A nanobody against a bacterial YCII-related domain

The starting design is a 123-residue nanobody modelled against the helices and strands of a bacterial YCII-related domain-containing protein.

Target: MKYMLLMCRDEQAWDRLSVTERQQIYGESMKLAQELTSRGQYLSGSPLHPSSSATSVRVRDGKRLVTDGPFAETREQLGGDMLSDVRDLDEAIAIAARVPLARTSTVEVRPLREGPPT

Starting nanobody: QVQLQESGGGLVQPGGSLRLSCAASGFTLSDYTMNWVRQAPGEGREWVSSIDGDDGITYYADSVKGRFTIARDNVKNTLYLLMDSLKSDDTAVYYCARSPSGGFFPFLPGASWGQGTQVTVSS

This is the structural model for those sequences.
Amino acid sequence: MKYMLLMCRDEQAWDRLSVTERQQIYGESMKLAQELTSRGQYLSGSPLHPSSSATSVRVRDGKRLVTDGPFAETREQLGGDMLSDVRDLDEAIAIAARVPLARTSTVEVRPLREGPPT
Amino acid sequence: QVQLQESGGGLVQPGGSLRLSCAASGFTLSDYTMNWVRQAPGEGREWVSSIDGDDGITYYADSVKGRFTIARDNVKNTLYLLMDSLKSDDTAVYYCARSPSGGFFPFLPGASWGQGTQVTVSS
């Protein structure tokens, strides 16, 4: 079963970390990704630039509305994703709990729907 | 066409040093996360080190931290791995790898790999 792990980072807390602390988190993340890949459980991963680089697009009354920044101003912002292939939700949660981000922020686990979105 | 060519491998005694090079063509090194990955005989591929394209921050596996240094020369478009205090456990084929666009992990589809250079540490 496929689950998307959505990495929702507290960007202010991240910016307060030292370079050494961020390097440790990166190394832990690479070790986890390597382990999951060896099991066929890591399908893709897409890190994102900070939410300050976001552009939000809406269409209202046939008009395109474009604004700088994320669509919502929240403490934790989407910073990346991981697509995983695992047995069930319990295994997806166990993997999410091993992501270093989960200790200071949130990993949202979402099952992948087959077929086009509605 | 993207190409990566490793060189600088060889036979070295324990405690010795080597410098590996990876000549890149078809792209600009500083636009991507660049990696060194190694594979010992009969083992899977093991991540060794990375340098981020955006901020140039370097990352190391625990097994090599303090002994290996990743560096790049943007003028020569060449990636380096400086290896000091070499141990028999460092014996492997060393690969230069470009992470896929938008990705950090070099084992994903869309990554580019060199053909590797052999490093052998023995007395």

Numbering runs sequentially along each chain, not by an antibody scheme. In CDR2, S50, I57 and Y59 cover target V19, Q23 and Y26, while the T58 backbone hydrogen-bonds to target Q23. Framework W47 rests on target Y26, G27 and M30, with a backbone hydrogen bond to Q34. In CDR3, F104, F105 and L108 span target residues including M30, Y42 and P47. Every structure and binding verdict here comes from computation, not measurement.

The first mutant swaps F to T at position 104, F to H at 105 and F to N at 107. The predicted interaction is about preserved. In a shifted pose, T104 hydrogen-bonds to target R9, H105 to the target D81 backbone and N107 to target Y42. These bonds may offset the lost phenylalanine packing. The starting design remains the baseline.

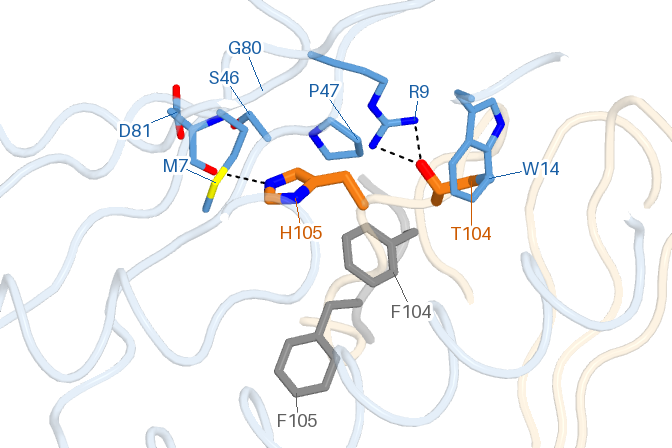
F to T at 104 and F to H at 105 are overlaid near target M7, R9 and W14, with old side chains gray, new ones orange and target residues blue. In every panel, a dashed line is a polar contact in that particular model; the text counts only contacts that most of the models share.

Swapping D to Q at position 54, Y to L at 59 and F to V at 104 is detrimental to predicted binding. Two rings that lay against target Y26 are removed, a plausible cost, but no reliable pose emerges to confirm it.

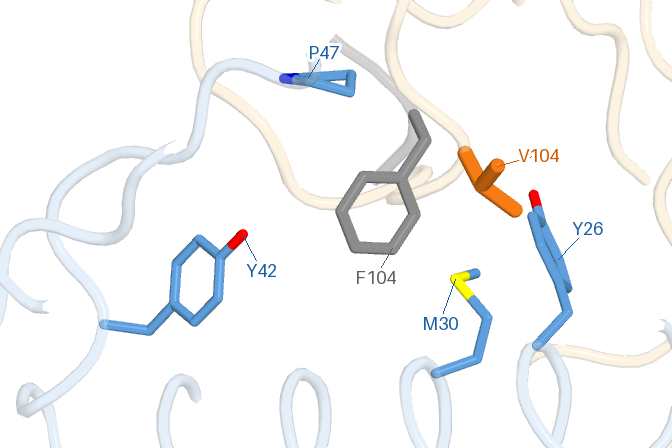
F to V at 104 is laid onto the earlier pose beside target Y26, M30 and P47.

With S to T at position 99, F to W at 104 and F to L at 105, the nanobody is predicted to outbind the baseline. The pose shifts: W104 lies against target M7 and R9, and binder P100 meets target P47. L105 only grazes target M7, and T99 makes no lasting contact. A broad indole suits methionine and arginine neighbors, though no swap can be credited alone. All three carry forward.

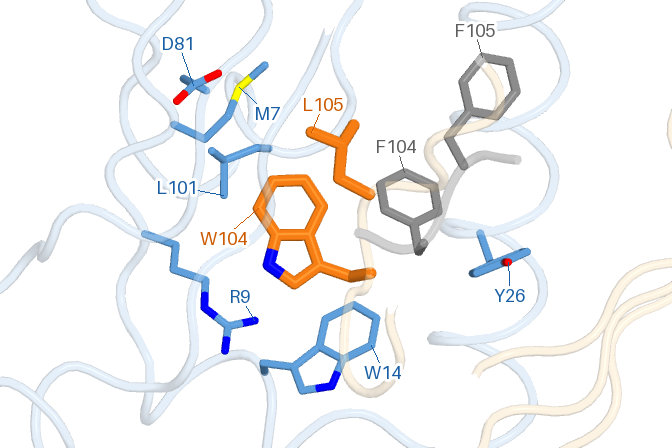
F to W at 104 and F to L at 105 are overlaid near target M7, R9 and W14.

With Y to H at position 59, P to M at 106 and P to I at 109, predicted affinity falls sharply. In the baseline, Y59 covers target Q23 and Y26, and P106 sits on target M30. The mutant cannot be placed reliably, though losing two prolines might loosen CDR3.

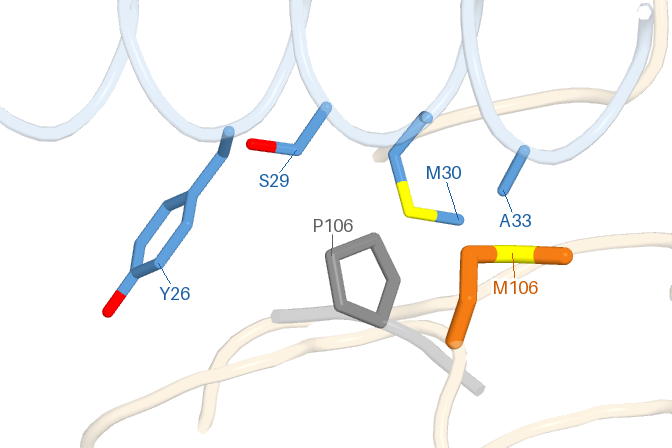
P to M at 106 is shown with target Y26, S29, M30 and A33.

In the mutant with W to F at position 104 and L to K at 108, the modelled interaction is weakened. The smaller ring leaves target M7 and R9 for S29, and binder P106 loses target M30. Neither residue at 108 holds a contact, which suggests the missing tryptophan matters, without excluding an effect of the new charge.

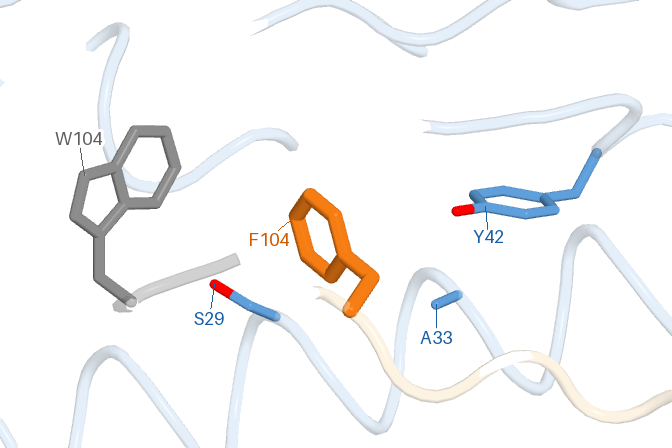
W to F at 104 is overlaid near target S29, A33 and Y42.

After L to R at position 105, P to I at 106 and F to W at 107, binding is expected to be much reduced. In a shifted pose, R105 reaches target W14 and Y26, and W107 covers target Y42, G45 and P47. However, I106 only brushes target M30, and binder W47 loses its bond to target Q34. Those losses may outweigh the gains.

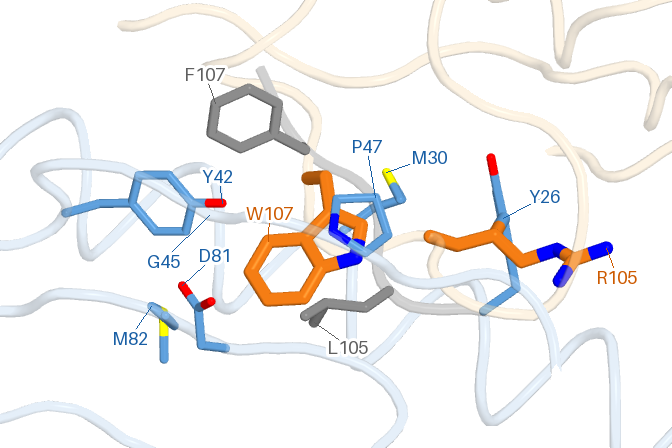
L to R at 105 and F to W at 107 appear with target Y26, Y42 and P47.

Once T to N at position 33 and T to P at 58 are made, the predicted interaction is strengthened. Where T33 hardly reached target Y26, N33 hydrogen-bonds to it. P58 keeps the backbone bond to target Q23 and may stiffen that segment. CDR3 also gains contacts with target S29 and L43. Either swap could be responsible, and both join the baseline.

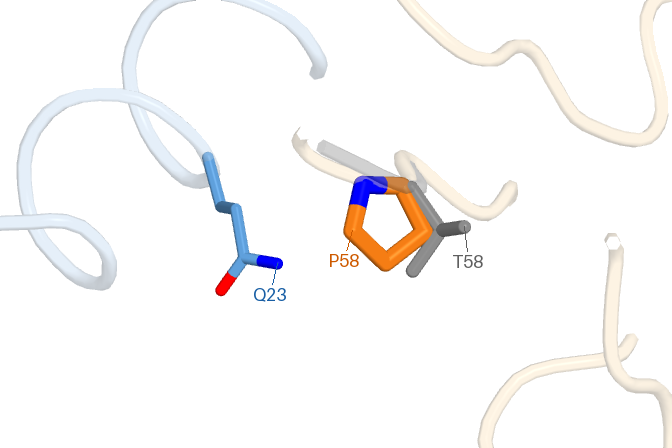
T to P at 58 is shown beside target Q23.

Swapping Y to L at position 59, S to N at 101 and P to A at 106 is strongly detrimental to predicted binding. L59 still meets target Q23 and Y26, but A106 gives up the proline's seat on target Y26 and M30. The pose moves, breaking bonds from binder W47 to target Q34 and binder S50 to target Y26, which may explain the drop.

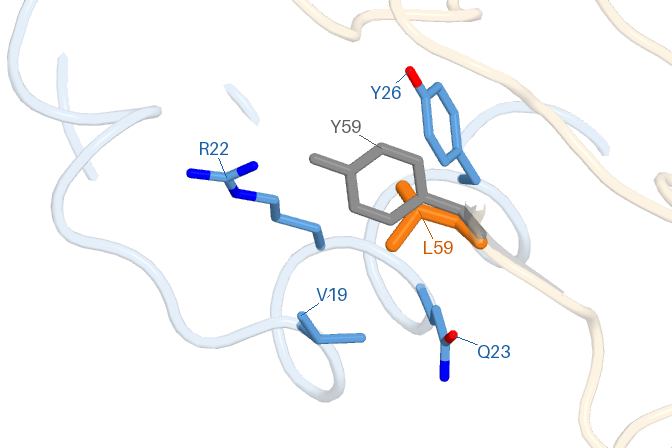
Y to L at 59 is overlaid near target V19, R22, Q23 and Y26.

With L to F at position 105 and G to N at 110, the nanobody is predicted to underperform the baseline. There, L105 nestles among target S29, L32, A33 and Y42, with a backbone bond to Y42. F105 reaches target M7 and M82 but lacks that bond, while N110 bonds to the target G45 backbone. Binder N33 and S50 lose their bonds to target Y26, perhaps the price of this rearrangement.

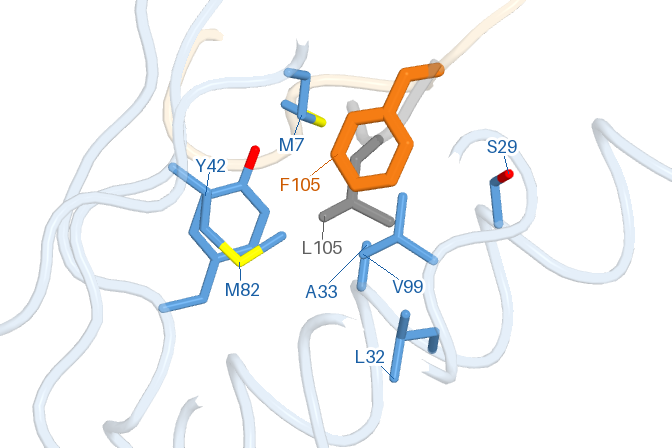
L to F at 105 appears among target M7, S29, Y42 and M82.

With S to F at position 50 and S to Q at 101, computed affinity falls steeply. The small S50 sits against target Y26 and hydrogen-bonds to it, whereas S101 is peripheral. Phenylalanine cannot make that bond and may crowd the site, although there is no dependable pose to check.

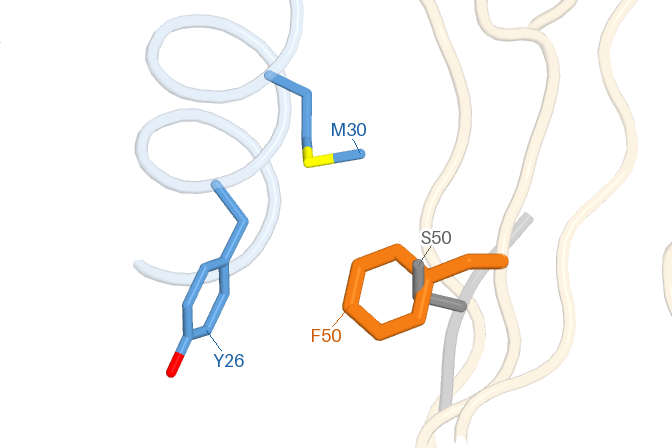
S to F at 50 is shown with target Y26 and M30.

In the mutant with P to N at position 100 and F to L at 107, the modelled interaction is greatly weakened. P100 rested on target P47, and F107 on target Y42, L43 and S44, but their replacements only skim the surface. Binder D55 also loses its salt bridge to target R22. New packing by binder L108 and P109 apparently cannot compensate.

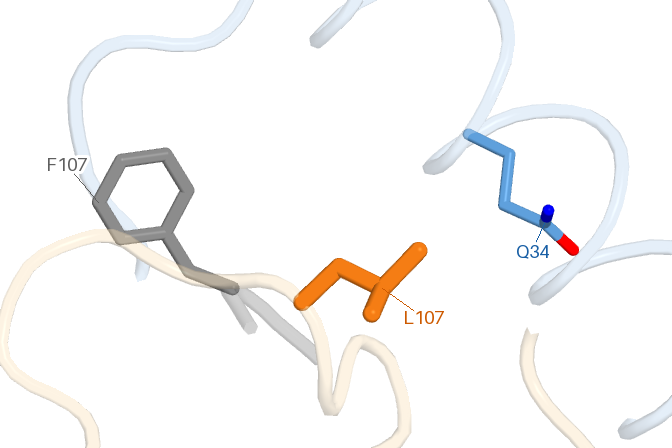
F to L at 107 is overlaid near target Q34.

After D to W at position 55, G to L at 103 and L to F at 105, binding is expected to be reduced. W55 forfeits the salt bridge to target R22 and finds no stable partner, while L103 stays marginal. F105 contacts target M30, A33 and Y42 without the backbone bond. Binder N33 and S50 again lose their bonds to target Y26, so lost polar pairing is a plausible cause.

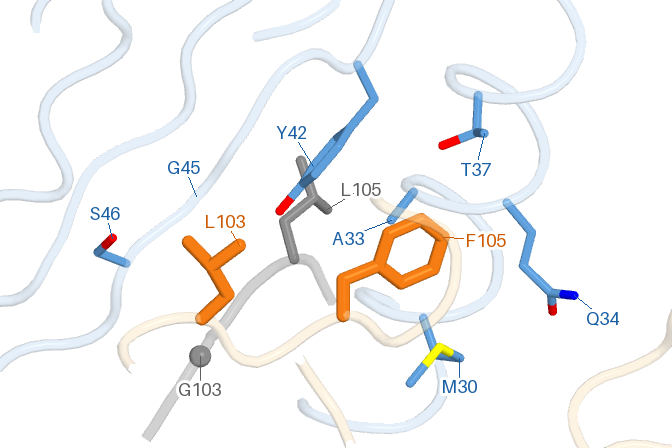
G to L at 103 and L to F at 105 are overlaid near target M30, Y42 and G45.

Once P to I at position 106 and F to I at 107 are made, the predicted interaction is severely undermined. Residue 106 moves from target Y26 and M30 to S29, L32 and A33, while binder L105 leaves that patch for target P47. I107 gains a backbone bond to target Y42, but binder W47 loses its own to target Q34. The loop seems to settle less favorably.

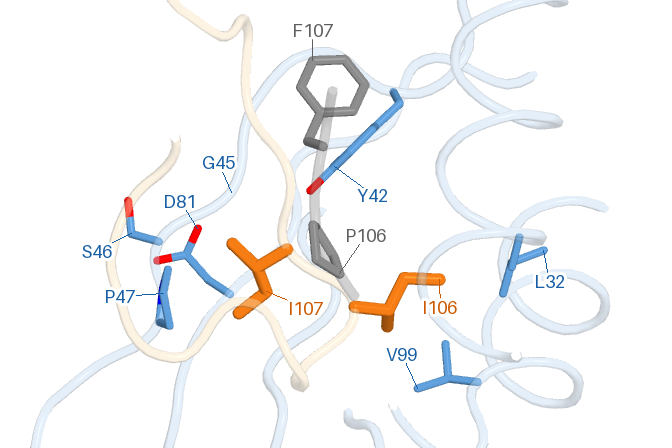
P to I at 106 and F to I at 107 are overlaid near target L32, Y42 and P47.

Swapping T to H at position 99, L to F at 105 and G to N at 110 is highly detrimental to predicted binding. F105 keeps only target A33 and Y42, and binder F107 lifts off target Y42, L43 and S44. Neither H99 nor N110 holds a contact. The same swaps without H99 cost less, so histidine may disturb the loop indirectly.

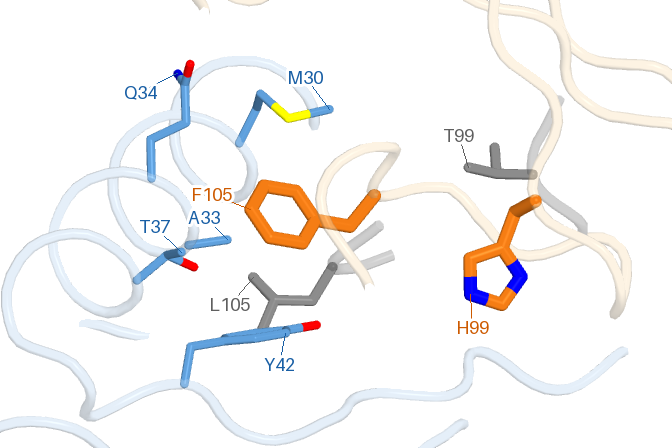
T to H at 99 and L to F at 105 are overlaid with target M30, A33 and Y42.

With N to S at position 35, S to G at 50 and P to V at 58, the nanobody is predicted to fall far short of the baseline. Glycine removes the hydroxyl that bonded to target Y26, and valine may loosen the backbone that bonded to target Q23. Without a trustworthy pose, the cause remains uncertain.

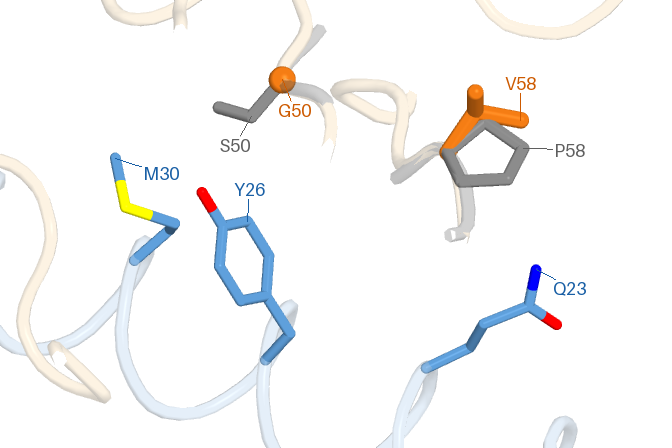
S to G at 50 and P to V at 58 appear with target Q23, Y26 and M30.

The best design combines T to N at position 33, T to P at 58, S to T at 99, F to W at 104 and F to L at 105. Its predicted binding is far better than the starting design's, with moderate confidence in the interface.

Final nanobody: QVQLQESGGGLVQPGGSLRLSCAASGFTLSDYNMNWVRQAPGEGREWVSSIDGDDGIPYYADSVKGRFTIARDNVKNTLYLLMDSLKSDDTAVYYCARTPSGGWLPFLPGASWGQGTQVTVSS

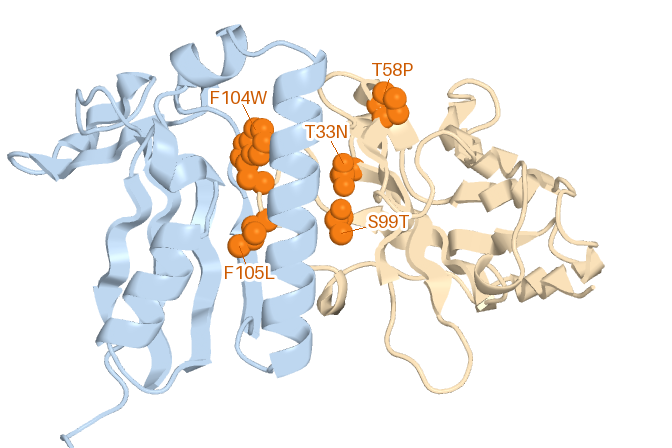
The whole complex shows the target in pale blue and the nanobody in pale orange, with swapped side chains as orange spheres.

The predictions favor a binder that surrounds target Y26, with small hydrogen-bonding side chains at 33 and 50 and ring packing from W47, Y59 and P106. Nearby, they favor an acidic residue at 55 for target R22, aliphatic I57 against target V19, and backbone bonds from P58 to target Q23 and W47 to target Q34. In CDR3, they favor tryptophan at 104 against target R9 and W14, leucine at 105 between target A33 and Y42, phenylalanine at 107 along target Y42 to S44, and proline at 100 on target P47.

Because the swaps come in groups, these preferences are inferences. On that footing, the predictions argue against replacing binder S50, Y59 or P106, restoring phenylalanine at 105, or gaining hydrophobic contact at the expense of the hydrogen bonds to target Y26 and Q34.